# A helical minibinder against dTDP-4-dehydrorhamnose 3,5-epimerase

Target, a bacterial dTDP-4-dehydrorhamnose 3,5-epimerase: MIFKPTKLKEVFEIELELKGDDRGYFMRNFAVEEFKAHGINAHIVHINRGFNKTKGTIRGFHYQTAPKAEDKILQALSGAFYDIVVDLRRDSSTYKEWQGFEISAEKKNMLVVPKGCAHGIQTLTDNCEMQYLVTEYYSPEHERGIRWNDPGFDFKWPLGSPIVISDKDANWPDFTG

Starting binder, 63 residues long: SRLERARRDLAELRRRYRSMPYDEFYEVYRELHRAIASLSDDAPPLFAELIAIFQAELEAQRR

Predicted structure:
Amino acid sequence: MIFKPTKLKEVFEIELELKGDDRGYFMRNFAVEEFKAHGINAHIVHINRGFNKTKGTIRGFHYQTAPKAEDKILQALSGAFYDIVVDLRRDSSTYKEWQGFEISAEKKNMLVVPKGCAHGIQTLTDNCEMQYLVTEYYSPEHERGIRWNDPGFDFKWPLGSPIVISDKDANWPDFTG
Amino acid sequence: SRLERARRDLAELRRRYRSMPYDEFYEVYRELHRAIASLSDDAPPLFAELIAIFQAELEAQRR
């Protein structure tokens, strides 16, 4: 796995490495030692899959507050999505900055979202299937969100306004800091 | 040794990254990343140095 830093500290885009022959290919999507060597928490407690039928679906932004903050490691199993990561670490030099990433089954890339960051997605294809690994259990009391069009941020979604969004994600309150 | 070679290649990349087209930079970055990954217990501090060079490249592109 090749770990590429981003403008957001501890946010990595991972290039997966294929080993191929006439039958197809093999690639390693998770390795405890490689993650630890990059300072990434490798204690995975859940592996989740999500499916989005409709291109242009937005989910998020989501995060959990301390002490239930989580790291997430994301990939596309099919199709593609755009993932926006928002830095919510108050002591960070990039606090409230964001960066977007195209994640796809074709590119065979992954995204690492560390504790203290929120993320949201817009699907770029129909029938987009995601897998994500998390380092902390779901905690409803600690769940927070940012609205896709929050006026405190200048988010740029590649397909604009959501084609599909849940009521919960459409109605997060304005972020106050 | 492989460790000494990795250190030399890191030092060379640190000197040259500003003058490299991105595609050339990323090819060298990938090769170094693979070489460092093979060093086991010596890898973490070398990854930190390699990552810092990439972050400096990202900042140079934004300017």
């Amino acid at each position: 796995m090749i770990f590429k830093p981003t403008k957001l500290k501890e946010v990595f885009e991972i290039e997966l490495e294929l080993k191929g022959d006439d039958r197809g290919y093999f690639m390693r999507n998770f390795a405890v030692e490689e993650f630890k060597a990059h300072g990434i928490n490798a204690h995975i407690v859940h592996i989740n899959r999500g499916f989005n039928k409709t291109k242009g679906t937005i989910r998020g932004f989501h995060y959990q507050t301390a002490p239930k903050a989580e790291d997430k490691i994301l990939q596309a199993l099919s199709g593609a999505f755009y993932d926006i990561v928002v830095d919510l670490r108050r002591d960070s030099s990039t606090y409230k900055e964001w960066q977007g990433f195209e994640i796809s089954a074709e590119k065979k890339n992954m995204l690492v979202v560390p504790k203290g960051c929120a993320h949201g997605i817009q699907t770029l294809t129909d029938n987009c299937e995601m897998q994500y690994l998390v380092t902390e259990y779901y905690s409803p009391e600690h769940e927070r969100g940012i609205r896709w069009n929050d006026p405190g941020f200048d988010f740029k979604w590649p397909l604009g306004s959501p084609i599909v969004i849940s009521d919960k994600d459409a109605n997060w309150p304005d972020f106050t800091g | 040794s492989r460790l000494e070679r990795a250190r030399r290649d890191l030092a060379e990349l640190r000197r040259r990254y500003r003058s490299m087209p991105y595609d050339e930079f990323y090819e060298v970055y990938r090769e170094l990343h693979r070489a460092i990954a093979s060093l086991s217990d010596d890898a973490p501090p070398l990854f930190a140095e390699l990552i810092a060079i990439f972050q400096a490249e990202l900042e140079a592109q934004r300017r």

The site lay near the target's amino terminus. Its strands supplied the nonpolar Ile2 and Pro5, the backbone of Phe3, and the charged Lys4 and Glu15. Neighbouring loops contributed Thr6, Lys7 and Glu17, and a helix presented Ala37 and His38. The binder met this surface with its second and third helices.

All structures and changes in binding described here were computed, and none was checked by experiment. Each mutant was built from and compared with the parent sequence, meaning the best design up to that point.

## Around target Pro5 and His38

The mutation F54Y added a hydroxyl to binder Phe54, which lay in helix 3 against target Lys4 and Pro5. Predicted binding was essentially unchanged, and the parent sequence was retained. Tyrosine touched the same residues, suggesting that the ring mattered more than the hydroxyl.

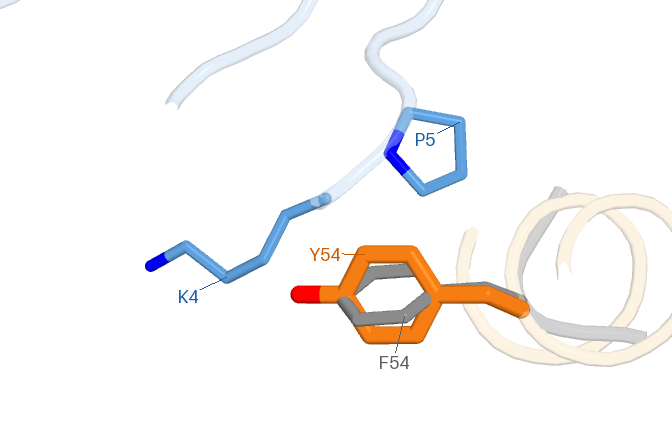
F54Y beside target Lys4 and Pro5, with the old side chain gray, the new one orange and target residues blue. These views use one predicted model apiece and draw its polar contacts as dashes; the discussion ignores those that don't recur across predictions.

Y29W/F47M altered binder Tyr29 in helix 2, which touched target Ile2 and hydrogen-bonded to the Phe3 backbone, and binder Phe47 in helix 3, which rested on target Ala37 and His38. The modelled interaction got weaker. Methionine kept the partners of Phe47, but tryptophan traded those of Tyr29 for target Pro5. The lost backbone bond was a plausible cause, although neither mutation was tested alone.

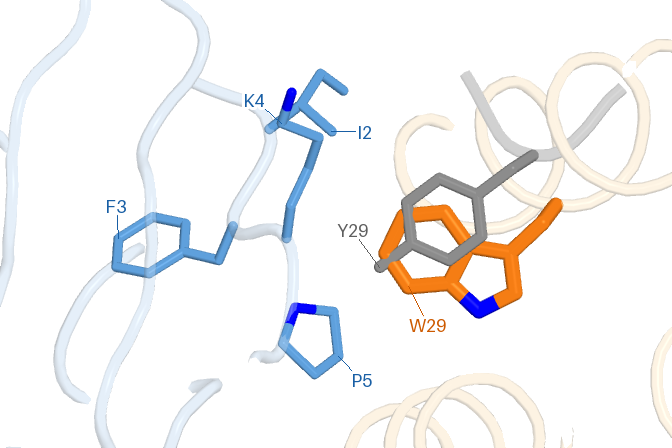
Y29W with target Ile2, Phe3, Lys4 and Pro5.

In helix 3, I51A/Q55V replaced binder Ile51, which contacted target Pro5, Phe12 and His38, and binder Gln55, which also met Pro5. Predicted binding improved, and this mutant became the parent sequence. Ala51 and Val55 each touched only target Pro5. Alanine may have relieved crowding, or valine may have better suited the nonpolar proline ring, but their contributions could not be separated.

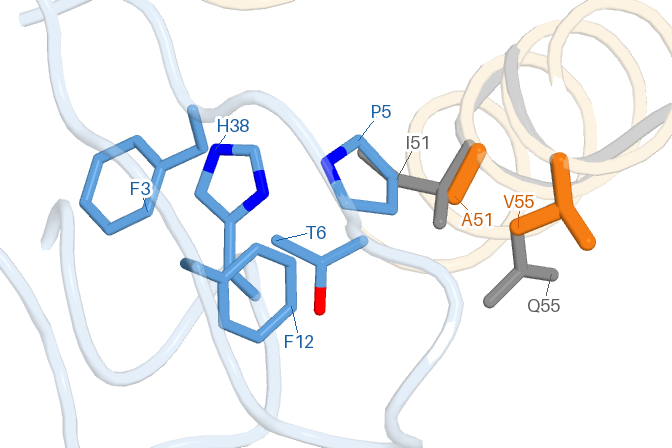
I51A/Q55V among target Phe3, Pro5, Thr6, Phe12 and His38.

Binder Arg34 in helix 2 formed a salt bridge with target Glu17, and R34F/F47L changed it together with the ring facing target Ala37 and His38. Predicted binding was greatly reduced. Leu47 kept those neighbours, while Phe34 lay against target Ile2 and Glu17, and binder Arg30 lost contact with Ile2. Leaving a carboxylate beside a nonpolar ring probably contributed to the loss.

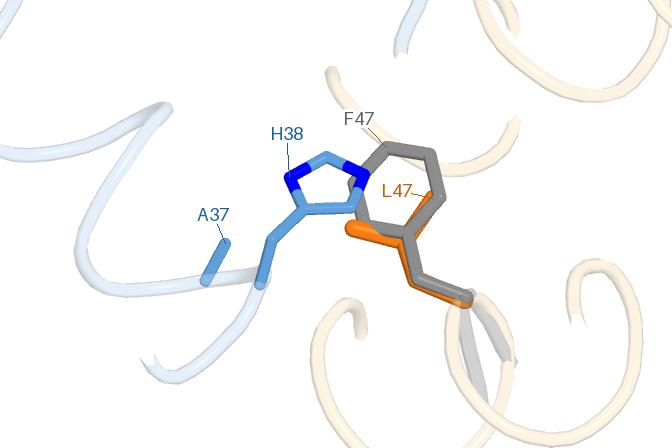
F47L against target Ala37 and His38.

F54W enlarged the binder's ring over target Lys4 and Pro5. The result was a weaker modelled interaction. Tryptophan kept these contacts and hydrogen-bonded to the Pro5 backbone, while binder Tyr26 gained a bond to Lys4. However, binder Arg30 parted from target Ile2, and binder Val55 from Pro5, so the larger ring may have disturbed the surrounding fit.

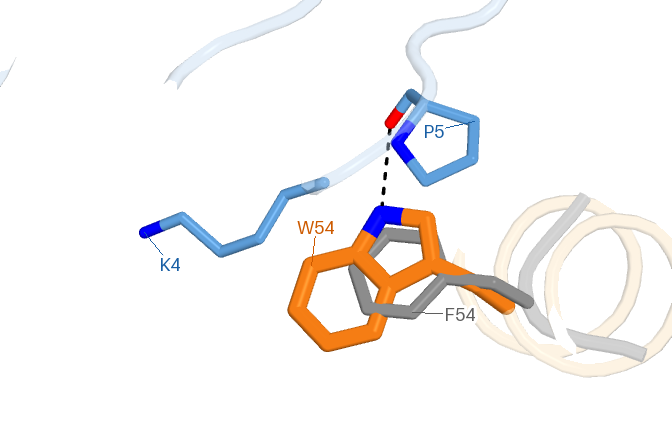
F54W next to target Lys4 and Pro5.

## Target Ile2, Glu15 and the rim of the site

Binder Arg30 in helix 2 lay along target Ile2 and formed a salt bridge with Glu15. Its mutation in R30Y reduced predicted binding. Tyrosine still covered Ile2 but offered Glu15 only a neutral hydrogen bond, and binder Tyr26 lost its contacts with target Lys4 and Glu15. Hydrogen bonding apparently could not replace the charge pair.

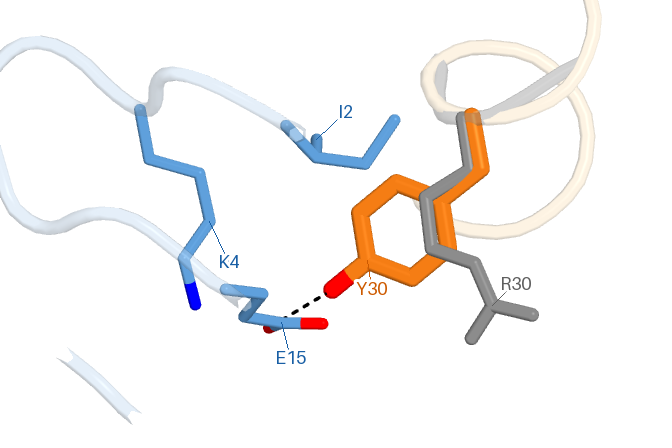
R30Y with target Ile2, Lys4 and Glu15.

F47I/R62H exchanged binder Phe47, on target Ala37 and His38, and binder Arg62, whose positive charge at the end of helix 3 sat near that of target Lys7. The modelled interaction weakened. Ile47 kept the same partners, His62 only grazed Lys7, and binder Val55 lost target Pro5. Any relief of repulsion was perhaps outweighed by a poorer fit of the branched isoleucine.

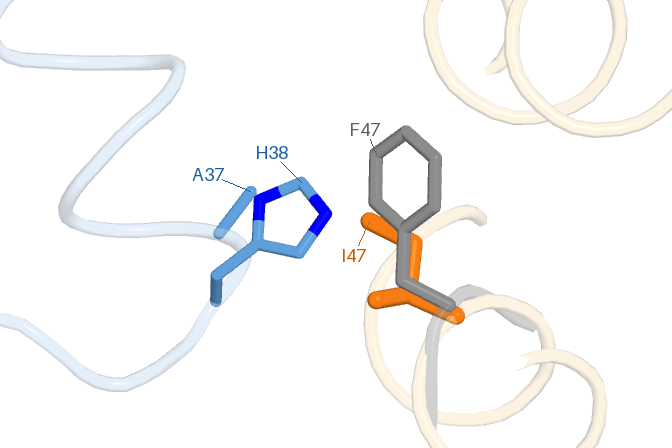
F47I facing target Ala37 and His38.

The mutant Y29V/P44Y replaced binder Tyr29, the partner of target Ile2 and the Phe3 backbone, and binder Pro44 in helix 3, which now just brushed target Ala37. Predicted binding fell sharply, and the binder could not be placed reliably. Valine cannot make tyrosine's side-chain hydrogen bond, but added bulk at position 44 could equally have been responsible.

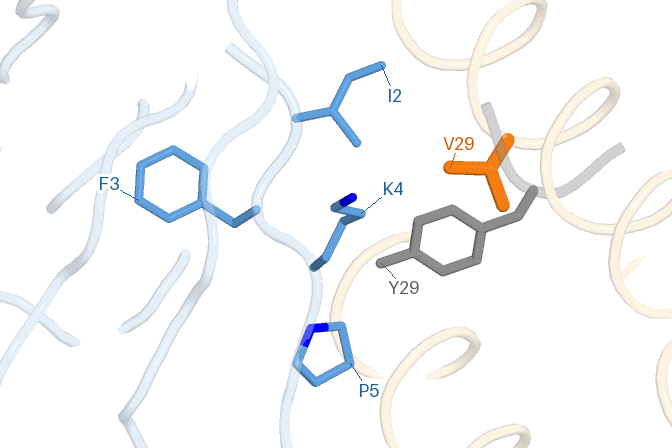
Y29V near target Ile2, Phe3, Lys4 and Pro5.

R30L/P44M put nonpolar side chains in place of binder Arg30, on target Ile2 and Glu15, and binder Pro44, at the edge of target Ala37. The modelled interaction became much weaker. No dependable arrangement of the complex emerged, so loss of the salt bridge remained only a plausible explanation.

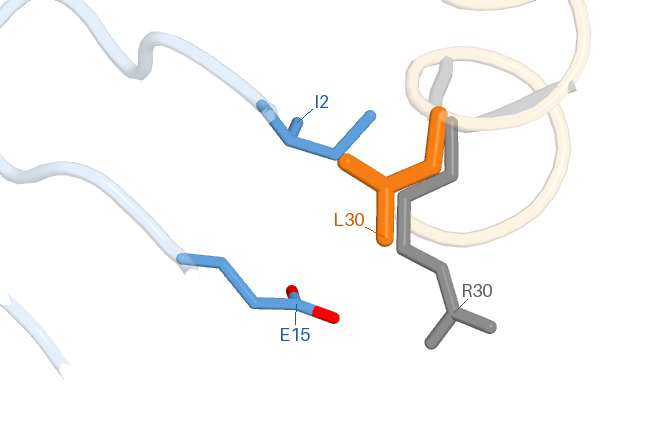
R30L laid onto the parent sequence's pose, beside target Ile2 and Glu15.

S19A/A48K changed binder Ser19 in helix 1 and Ala48 in helix 3, neither of which consistently touched the target. Predicted binding was severely reduced, and the binder's position became uncertain. The contacts did not explain this result, although an effect on the binder's own fold was possible.

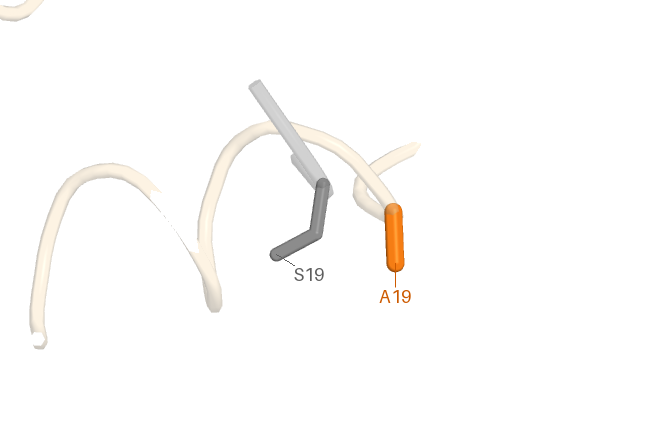
S19A laid onto the parent sequence's pose, with no target residue near enough to draw.

R30H/R62Q replaced the binder arginine that met target Ile2 and Glu15 and the one near target Lys7. This mutant showed reduced predicted binding. His30 touched Ile2 and hydrogen-bonded to Glu15, while Gln62 lay against Lys7 and hydrogen-bonded to it. Histidine is mostly uncharged at neutral pH, so the missing salt bridge probably outweighed any gain at the rim.

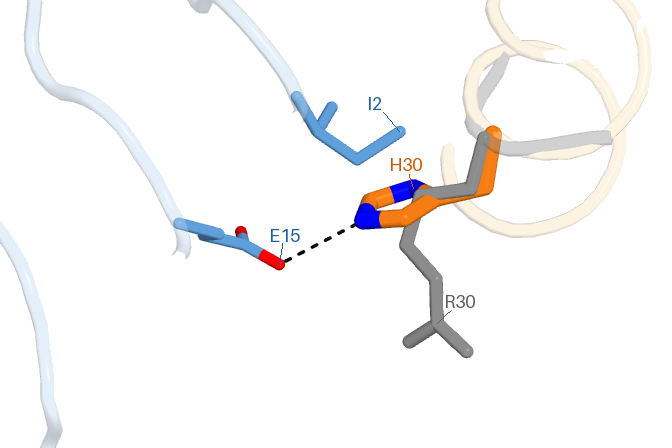
R30H alongside target Ile2 and Glu15.

Along helix 3, F47M/L58V altered binder Phe47, over target Ala37 and His38, and binder Leu58, against target Thr6. The interaction was modelled as weaker. Met47 retained its neighbours and binder His33 gained packing against target Phe3, but Val58 made no lasting contact. Either valine's shorter reach or the loss of the aromatic ring could have been the cause.

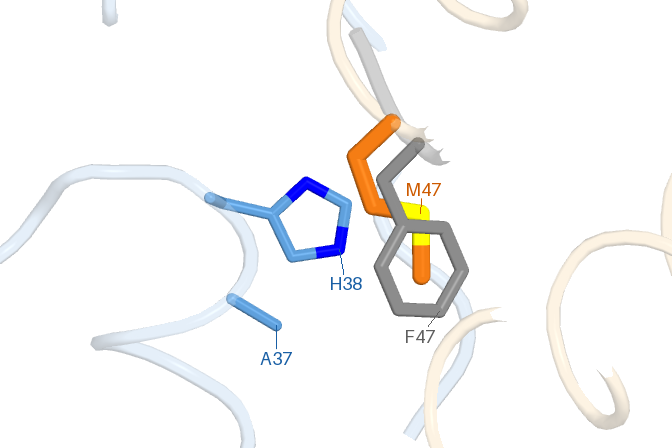
F47M beside target Ala37 and His38.

R30F placed phenylalanine where binder Arg30 had touched target Ile2 and paired with Glu15. A large reduction in predicted binding followed. The ring lay against these residues without a polar bond, and binder Tyr29 lost contact with Ile2. The series suggested that target Glu15 was best served by a positive charge, less well by a neutral hydrogen bond, and least by a nonpolar group.

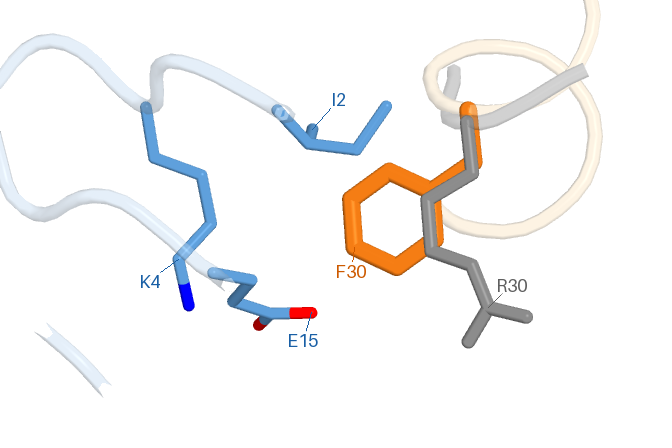
R30F with target Ile2, Lys4 and Glu15.

## Target Lys4 and the acidic surface facing helix 2

Y26Q/A52S changed binder Tyr26 in helix 2, which leaned on target Lys4 and hydrogen-bonded to Glu15, and binder Ala52 in helix 3, which had no regular target partner. Predicted binding stayed about level, and the mutations were not kept. Gln26 hydrogen-bonded to Lys4, Ser52 remained out of contact, and binder Arg30 now sat near the like charge of Lys4. The new bond may have roughly offset what was lost.

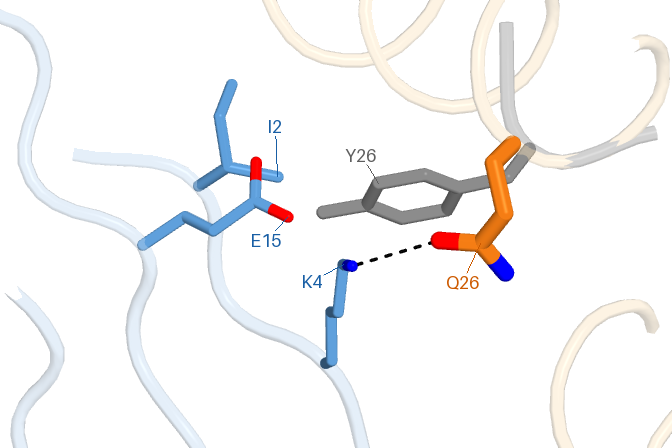
Y26Q among target Ile2, Lys4 and Glu15.

Y26D substituted aspartate for the same binder tyrosine, the partner of target Lys4 and Glu15. The modelled interaction was far weaker, with no trustworthy placement of the binder. Unlike the longer, neutral glutamine, aspartate may have repelled Glu15 without pairing well with Lys4.

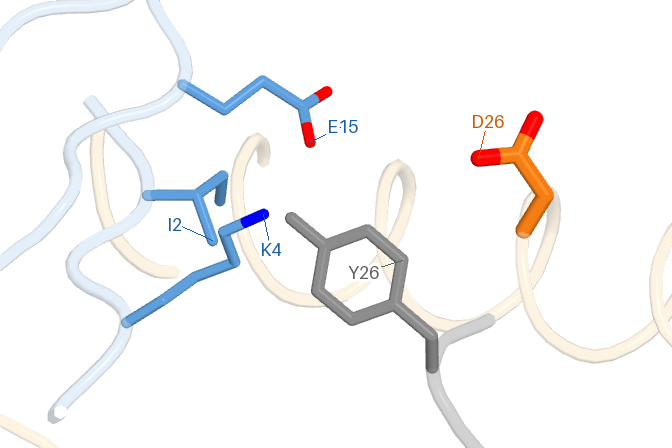
Y26D laid onto the parent sequence's pose, near target Ile2, Lys4 and Glu15.

A37R lengthened binder Ala37, a helix 2 residue with no persistent target contact. The modelled interaction got stronger, and the mutation was carried forward. Arg37 formed salt bridges with target Glu17 and Glu34, lay against Glu34, and hydrogen-bonded to the backbone of target Met1. Its long, positive side chain apparently reached an acidic patch that alanine had left unused.

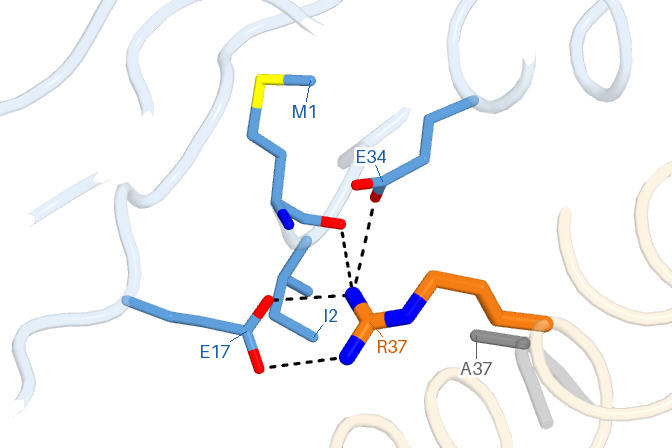
A37R with target Met1, Ile2, Glu17 and Glu34.

## The whole interface

The best design overall carried I51A/Q55V/A37R. Its interface was modelled with confidence, and its predicted binding was improved over that of the starting binder.

Final sequence: SRLERARRDLAELRRRYRSMPYDEFYEVYRELHRAIRSLSDDAPPLFAELAAIFVAELEAQRR

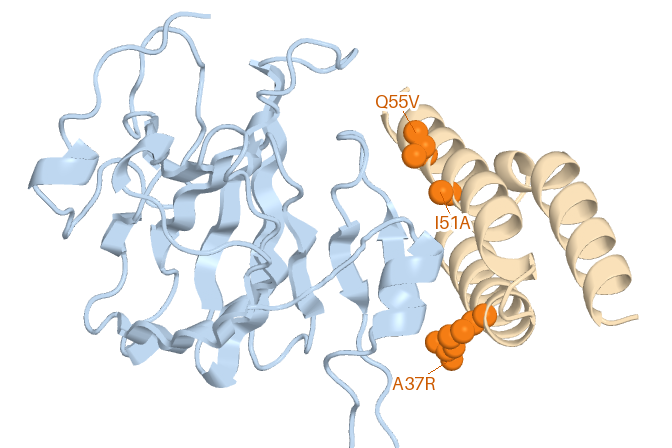
The final complex, with the target pale blue, the binder pale orange and the side chains changed by I51A/Q55V/A37R as orange spheres.

On helix 2, the predictions favored long, positive side chains facing the target's glutamates: Arg30 at Glu15, Arg37 at Glu17 and Glu34, and, on less direct evidence, Arg34 at Glu17. Binder Tyr29 and His33 supplied polar rings that covered target Ile2 and bonded to the Phe3 backbone, while position 26 accepted a neutral hydrogen-bonding residue, tyrosine or glutamine.

On helix 3, they favored the small, nonpolar pair Ala51 and Val55 over target Pro5, phenylalanine or tyrosine at binder position 54, and retention of Phe47 and Leu58, although those two were never changed alone. The predictions argued against an uncharged residue at binder position 30, aspartate at 26 and tryptophan at 54. Paired mutations also suggested caution at binder Tyr29 and Pro44, and even at Ser19 and Ala48, outside the contact surface.